# Predicted Effects of Mutations in a Nanobody Against a DUF6504 Domain-Containing Protein

The target is a DUF6504 domain-containing protein from an Anaerolineae bacterium. Structures and binding effects in this document are all computed, none measured. Residues are numbered sequentially along each chain.

Target sequence: MPTTIFQLITVELPVGAGHDALPAAFWWHGRRYEIAGYGRRWQDEDESWQHLLAQTRAGDTVELRRHGQTGEWQLARAWWQDAAV

Starting nanobody sequence: QVQLVESGGGLVQAGGSLRLSCTASGRTSDLWNVAWFRQAPGKERDRVSAILLDTGYAWYHDSVKGRFTISRDNAKNTVYLQMNSLKPEDTAVYYCAAPSNRPSGSPSPYDYWGQGTQVTVSS

In silico complex, binder last:
Amino acid sequence: MPTTIFQLITVELPVGAGHDALPAAFWWHGRRYEIAGYGRRWQDEDESWQHLLAQTRAGDTVELRRHGQTGEWQLARAWWQDAAV
Amino acid sequence: QVQLVESGGGLVQAGGSLRLSCTASGRTSDLWNVAWFRQAPGKERDRVSAILLDTGYAWYHDSVKGRFTISRDNAKNTVYLQMNSLKPEDTAVYYCAAPSNRPSGSPSPYDYWGQGTQVTVSS
Repeated sequence: MPTTIFQLITVELPVGAGHDALPAAFWWHGRRYEIAGYGRRWQDEDESWQHLLAQTRAGDTVELRRHGQTGEWQLARAWWQDAAV
Repeated sequence: QVQLVESGGGLVQAGGSLRLSCTASGRTSDLWNVAWFRQAPGKERDRVSAILLDTGYAWYHDSVKGRFTISRDNAKNTVYLQMNSLKPEDTAVYYCAAPSNRPSGSPSPYDYWGQGTQVTVSS
């Protein structure tokens, strides 16, 4: 089962990237997670949240989301590679 | 829908090598990530390796680092797992898997699975 989180995070954008760029890393509970690549993206029907699947360099799969109005990011769900499947 | 088919399994002596293939068909443009899992008798299904299809970035579980190599040929919609220096504890059914393009609260991001291919490593 994924870990359901829905907590605000701090993201790092690539150097020189605009505000619409996808994160290169994020911080959650004092730990930095580098992103190795991106998967599916989708938007809520009311355009409130823009969602993104990503894989960390450690092999975790995460769902990140950005609020369409505020631009704030959340870690929505995580499939930690150390958790039982 | 995506369909995945594994091939290349078999019986091999310890220290030997095998190459597994995972060929995707159907809506393959939605694929971004392919992983290999294995399940030994009486054990949980474990992820062994994964590859990002656009960059070729590879992830390996520590138990296989240095022995297994994952690769892809996007033109053939195929991902390979080269398994070298095989040990009896590598004996398992090996599955390839890929995430769907519609996450639905599933317990796993990997919704598409092959039927598996048996790898048996004798001592």

## 1. p.Tyr57Leu/p.Ser106Phe

Binding with p.Tyr57Leu/p.Ser106Phe is predicted to worsen relative to the incumbent, the best design so far, which here is the starting nanobody. In the incumbent, Tyr57 (CDR2) packs against the target's Ala36 and Arg57, and its side chain hydrogen-bonds the backbone of Arg57. Ser106 (CDR3) makes only light contact with the target's Pro2 and Trp79. The mutant's pose is too uncertain to read new contacts. Leu lacks both the aromatic ring and the hydroxyl of Tyr, which may contribute, but the two mutations are not separated. The incumbent is unchanged.

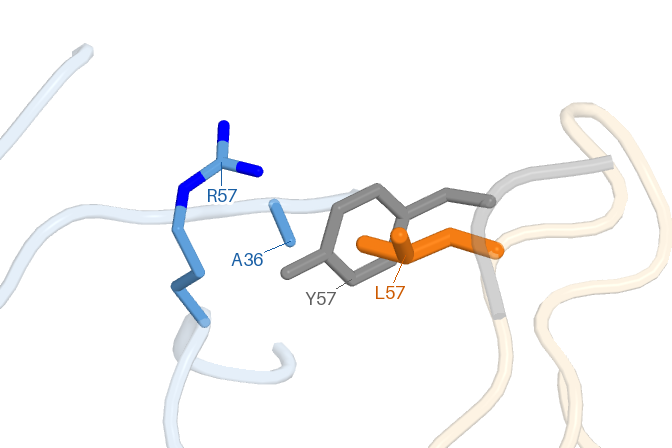
Close-up of p.Tyr57Leu, old side chain gray and new one orange, with the target's Ala36 and Arg57 in blue. Here and below, any dashes link polar atoms that lie close in one sampled model; some don't hold up in repeat predictions, and the text doesn't count them.

## 2. p.Trp32His/p.Tyr110Trp

The affinity of the p.Trp32His/p.Tyr110Trp mutant for the target is predicted to decrease. Trp32 (CDR1) packs across the target's Tyr38, Gly39, Leu53, Ala54 and Gln55, whereas Tyr110 (CDR3) just grazes Thr61. No dependable pose emerges for the mutant. His is smaller and more polar than Trp, so it probably covers this broad patch less well; the share owed to Trp110 is unknown. The starting nanobody remains the incumbent.

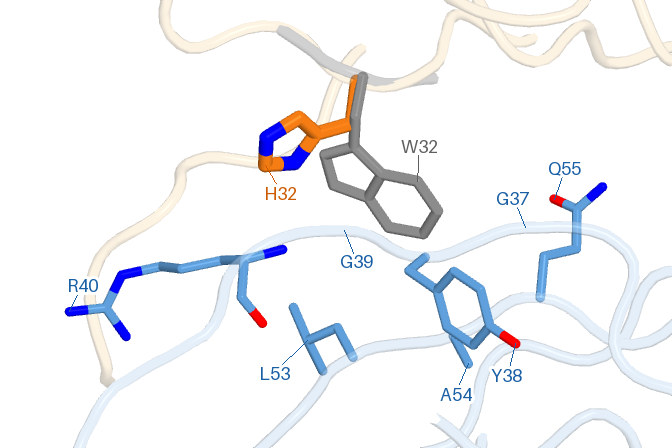
Close-up of p.Trp32His, laid onto the earlier design's pose, with target residues including Tyr38, Leu53 and Gln55.

## 3. p.Tyr57Phe/p.Ser108Asp

Introduced into the binder, p.Tyr57Phe/p.Ser108Asp gives a predicted affinity that is compromised relative to the incumbent. The first mutation removes only the hydroxyl of Tyr57, the group that hydrogen-bonds the backbone of the target's Arg57. The second puts a negative charge in CDR3, where Ser108 lightly touches the target's Trp79. The mutant's contacts cannot be read with confidence. Either the lost hydroxyl or a charge beside a largely nonpolar aromatic side chain could be responsible. Neither mutation is carried forward.

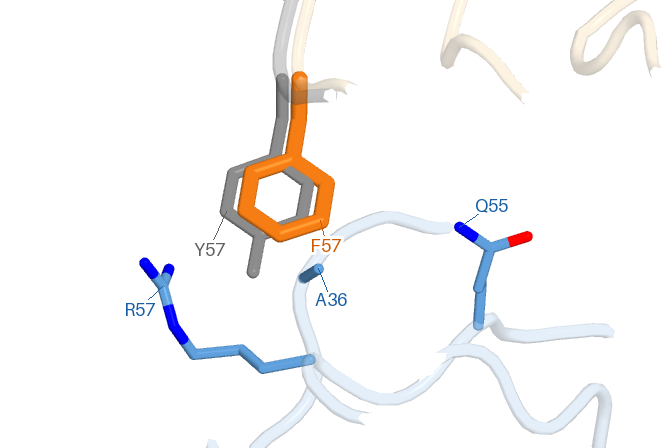
Close-up of p.Tyr57Phe with the target's Ala36, Gln55 and Arg57.

## 4. p.Asn33Leu/p.Tyr110Pro

The predicted affinity conferred by p.Asn33Leu/p.Tyr110Pro trails that of the incumbent. Asn33 (CDR1) hydrogen-bonds the target's Gln55, and Tyr110 (CDR3) has slight contact with Thr61. The modelled placement of the mutant is unreliable. Leu cannot make the side-chain hydrogen bond that Asn makes, a plausible cost, but Pro110 changes the binder at the same time. The starting nanobody stays in place.

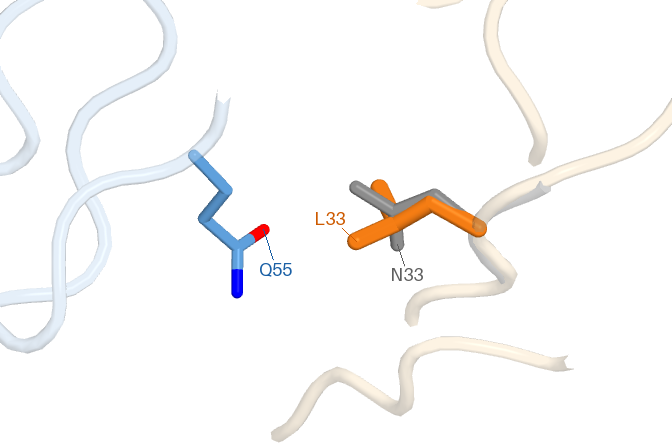
Close-up of p.Asn33Leu, laid onto the earlier design's pose, with the target's Gln55.

## 5. p.Trp32Leu/p.Gly105Pro

Binding with p.Trp32Leu/p.Gly105Pro is predicted to worsen. Trp32 is again the residue with the wide contact, spanning the target's Tyr38, Gly39, Leu53, Ala54 and Gln55; Gly105 (CDR3) only brushes Arg77. As before, the mutant yields no trustworthy pose. Leu is nonpolar like Trp but much smaller and not aromatic, so lost coverage is a reasonable inference, with the effect of Pro105 unresolved. The incumbent does not change.

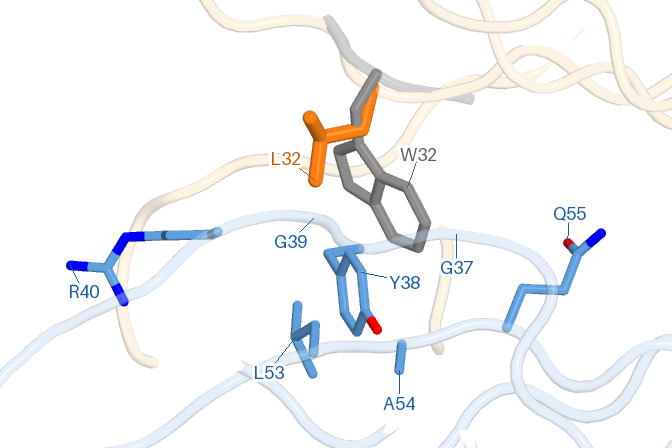
Close-up of p.Trp32Leu, laid onto the earlier design's pose, with target residues including Tyr38, Leu53 and Gln55.

## 6. p.Asn101Leu/p.Pro109Leu

The affinity of the p.Asn101Leu/p.Pro109Leu mutant for the target is predicted to increase over that of the starting nanobody. Both positions lie in CDR3. Asn101 contacts the target's Arg40 through a backbone hydrogen bond; Leu101 instead packs its side chain against Arg40. Pro109 and Leu109 both pack on the target's Thr61 and Trp79. Nonpolar Leu may suit packing at position 101 better than polar Asn, although the pair is tested together. Leu101 and Leu109 are both carried forward in the new incumbent.

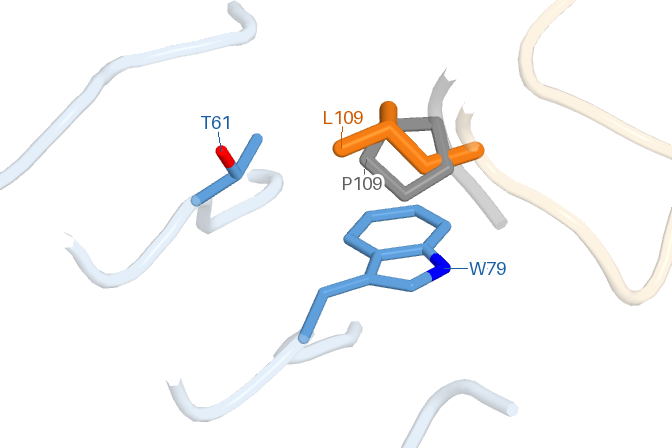
Close-up of p.Pro109Leu with the target's Thr61 and Trp79.

## 7. p.Tyr57Phe

Introduced into the binder on its own, p.Tyr57Phe gives a predicted affinity that is improved over the incumbent. Phe57 keeps the packing on the target's Ala36 and Arg57 but gives up the hydrogen bond to the Arg57 backbone. Elsewhere, Leu101 now packs on the target's Gly39. The aromatic ring therefore appears to matter more here than the hydroxyl. In trial 3 the same mutation fares worse beside Asp108, which casts suspicion on that charge, though the incumbent also differs. Phe57 joins Leu101 and Leu109.

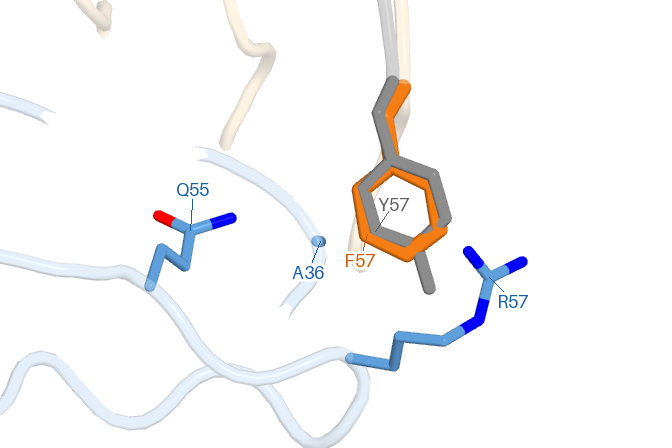
Close-up of p.Tyr57Phe with the target's Ala36, Gln55 and Arg57.

## 8. p.Leu52Val/p.Phe57Leu

The predicted affinity conferred by p.Leu52Val/p.Phe57Leu trails that of the incumbent by a large margin. Both residues sit in CDR2 and share the target's Ala36; Leu52 also packs on Gln55, and Phe57 on Arg57. The mutant's interface is not confidently resolved. Both replacements are smaller, so reduced packing around Ala36 is a likely contributor, but the loss cannot be divided between them. Leu52 and Phe57 are retained.

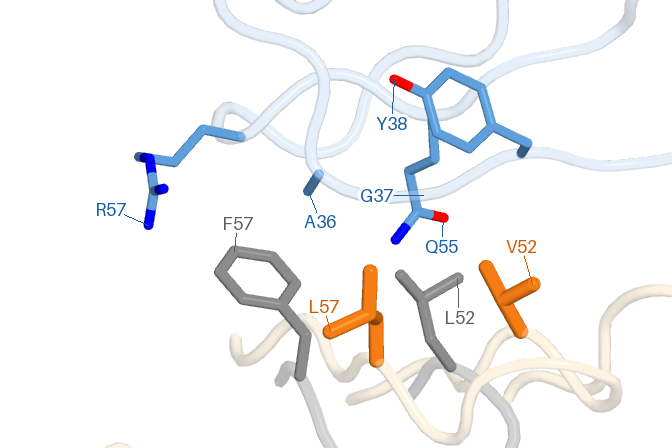
Close-up of p.Leu52Val/p.Phe57Leu with target residues including Ala36, Gln55 and Arg57.

## 9. p.Leu52Thr/p.Pro103Ser

Binding with p.Leu52Thr/p.Pro103Ser is predicted to worsen greatly. Leu52 packs on the target's Ala36 and Gln55, while Pro103 (CDR3) touches Arg40 only lightly in this incumbent. The mutant again lacks a pose firm enough to interpret. Thr is smaller and more polar than Leu, which probably weakens the packing at position 52; any contribution from Ser103 remains open. The incumbent is kept.

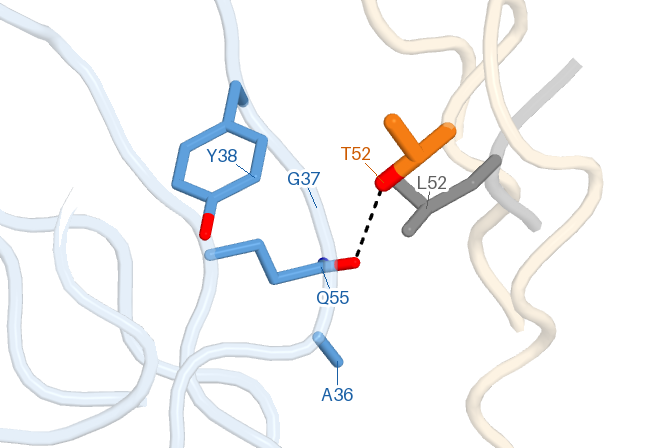
Close-up of p.Leu52Thr with target residues including Ala36 and Gln55.

## 10. p.Asn33Leu/p.Leu52Ile

The affinity of the p.Asn33Leu/p.Leu52Ile mutant for the target is predicted to increase. Asn33 has only slight contact with the target's Gln55 in this incumbent, and Leu33 packs on it. Ile52 retains Ala36 and exchanges Gln55 for Gly37. Around them, the binder's Trp32 gains packing on Gly37 and Ala54, and Arg47 hydrogen-bonds Gln55. The added nonpolar side chain at position 33 may help, though the two mutations arrive together. Both enter the incumbent.

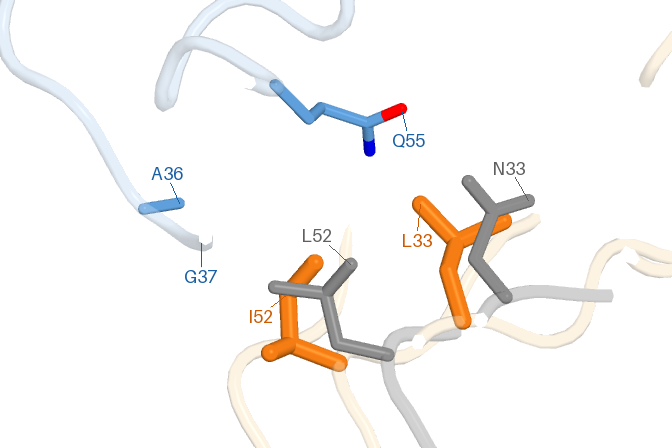
Close-up of p.Asn33Leu/p.Leu52Ile with the target's Ala36, Gly37 and Gln55.

## 11. p.Pro99Ile/p.Arg102Leu

Introduced into the binder, p.Pro99Ile/p.Arg102Leu gives a predicted affinity that is improved over the incumbent. Pro99 (CDR3) has no steady target contact; Ile99 lightly touches the target's Arg40 and Leu53. At position 102, also in CDR3, the backbone hydrogen bond to Arg40 survives the mutation. Trp32 gains a hydrogen bond to the backbone of Tyr38 and packing on Leu53, while contacts from Trp32 and Ile52 to Gly37, and from Arg47 to Gln55, disappear. Removing a positive charge near the target's Arg40 may help. Ile99 and Leu102 are carried forward together, their separate effects unknown.

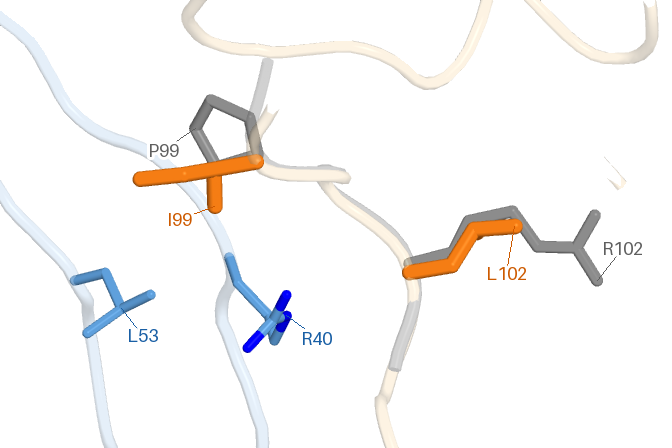
Close-up of p.Pro99Ile/p.Arg102Leu with the target's Arg40 and Leu53.

## 12. p.Leu109Pro

The predicted affinity conferred by p.Leu109Pro trails that of the incumbent. This single mutation restores the starting residue at position 109. Pro109 still packs on the target's Thr61 and Trp79 and even gains a backbone hydrogen bond to Arg40, so the contacts do not account for the loss. The result does isolate a predicted preference for Leu109 in the present design, and Leu109 stays.

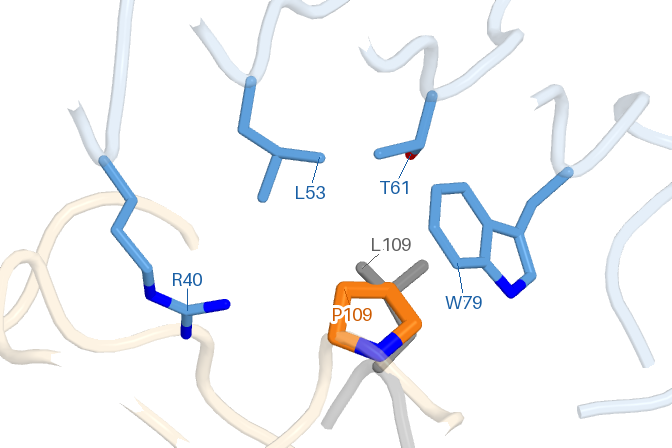
Close-up of p.Leu109Pro with target residues including Arg40, Thr61 and Trp79.

## 13. p.Leu33Trp/p.Pro103Ser

Binding with p.Leu33Trp/p.Pro103Ser is predicted to worsen. Trp33 packs on the target's Gln55 just as Leu33 does, and Ser103 keeps the faint contact that Pro103 has with Arg40. Nothing in these contacts explains the decline, nor can it be assigned to one mutation. More bulk at position 33 simply brings no visible new contact. Leu33 and Pro103 remain.

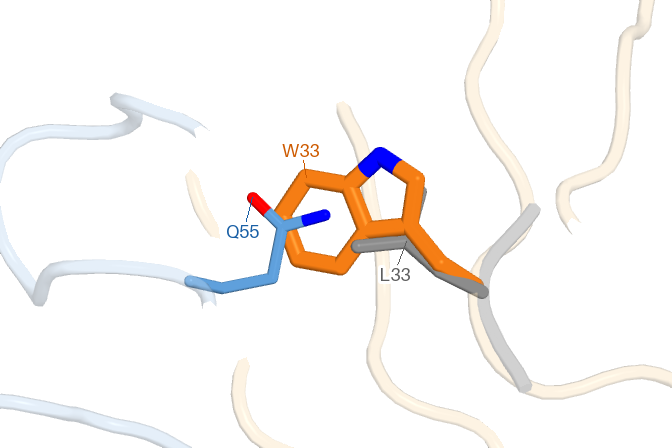
Close-up of p.Leu33Trp with the target's Gln55.

## 14. p.Leu101Thr

The affinity of the p.Leu101Thr mutant for the target is predicted to decrease. Leu101 packs on the target's Gly39; Thr101 loses that packing and only lightly touches Arg40 and Arg41. Thr is smaller and more polar, which plausibly explains the weaker contact. As a single mutation, it supports a role for Leu101 itself, and the incumbent keeps this residue.

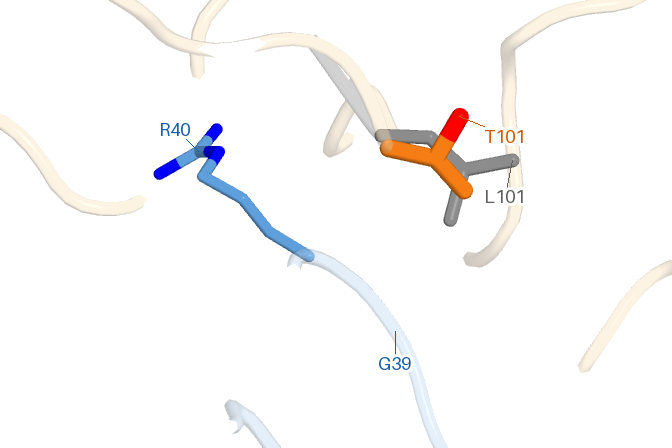
Close-up of p.Leu101Thr with the target's Gly39 and Arg40.

## 15. p.Ile52Leu/p.Gly105Pro

Introduced into the binder, p.Ile52Leu/p.Gly105Pro gives a predicted affinity that is about the same as the incumbent's. Leu52 and Ile52 both pack on the target's Ala36 and Gln55, and position 105 has no steady target contact with either residue. Leu and Ile are nonpolar and equal in size, consistent with the small difference. The incumbent keeps Ile52 and Gly105.

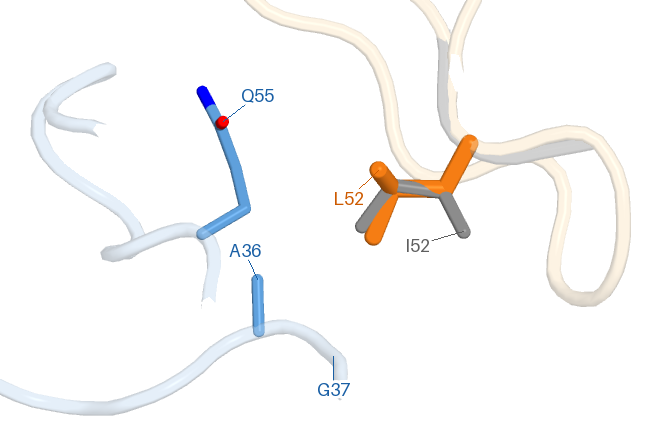
Close-up of p.Ile52Leu with the target's Ala36, Gly37 and Gln55.

## 16. p.Phe57Lys/p.Asp111Ala

The predicted affinity conferred by p.Phe57Lys/p.Asp111Ala trails far behind that of the incumbent. Lys57 still packs on the target's Ala36 but no longer on Arg57. In CDR3, Asp111 forms a salt bridge with the target's Arg40, and Ala111 has no steady contact. The backbone hydrogen bond from Leu102 to Arg40 is also lost. Removing the negative charge that pairs with Arg40 is a likely part of the cost, but the two mutations are confounded. Neither is adopted.

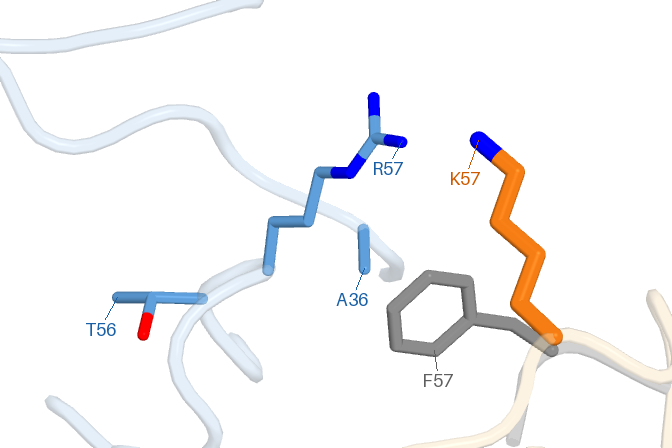
Close-up of p.Phe57Lys with the target's Ala36, Thr56 and Arg57.

## 17. p.Phe57Arg

Binding with p.Phe57Arg is predicted to worsen. Arg57 of the binder packs on the target's Ala36 and hydrogen-bonds its backbone, yet loses the packing on the target's Arg57. Two positive charges now lie close together, and their repulsion may outweigh the added hydrogen bond. Phe57 is retained.

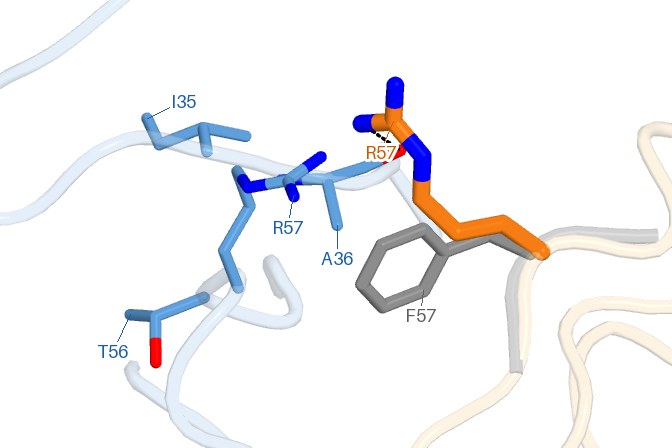
Close-up of p.Phe57Arg with target residues including Ala36 and Arg57.

## The overall best design

The overall best is the incumbent from trial 11, carrying p.Asn33Leu/p.Leu52Ile/p.Tyr57Phe/p.Pro99Ile/p.Asn101Leu/p.Arg102Leu/p.Pro109Leu. Its predicted affinity is far better than that of the starting nanobody, and its interface is modelled with confidence.

Final nanobody sequence: QVQLVESGGGLVQAGGSLRLSCTASGRTSDLWLVAWFRQAPGKERDRVSAIILDTGFAWYHDSVKGRFTISRDNAKNTVYLQMNSLKPEDTAVYYCAAISLLPSGSPSLYDYWGQGTQVTVSS

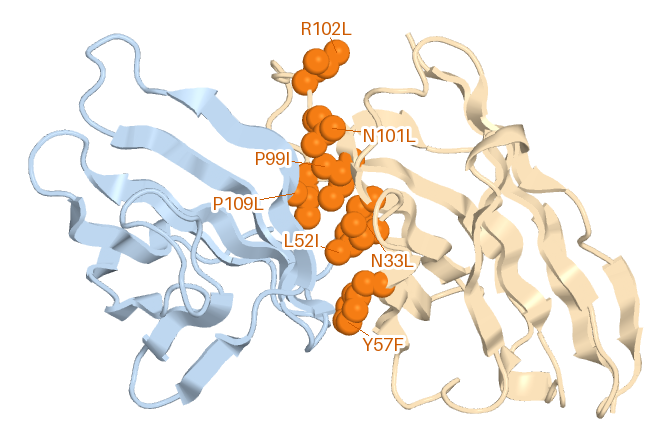
The whole final complex, target pale blue and binder pale orange, with side chains that differ from the start as orange spheres.

## What this target wants from a binder

The predictions favor a mostly nonpolar binding surface with a few well-placed polar contacts. In CDR1, Trp32 covers the widest patch; His and Leu both fare worse there, though always beside a second mutation. Leu33 suits Gln55 in the final design, but its benefit is never isolated.

In CDR2, position 52 favors a large aliphatic side chain: Ile and Leu are nearly interchangeable, while Val and Thr accompany large losses in paired mutants. Position 57 favors Phe, which meets Ala36 and Arg57. Arg is unfavorable there on its own, and Leu and Lys fare poorly in combinations.

In CDR3, single mutations support Leu101 over Thr and Leu109 over Pro. Asp111 pairs with the target's Arg40 and is best kept, although its removal is tested only alongside Lys57. Leu102 beside Arg40 also looks favorable, with its share of the gain unseparated from that of Ile99.

The predictions advise against positive charge facing the target's Arg57, and against small or polar replacements at the packing positions 52 and 101. A negative charge at position 108 is suspect, but not proven harmful.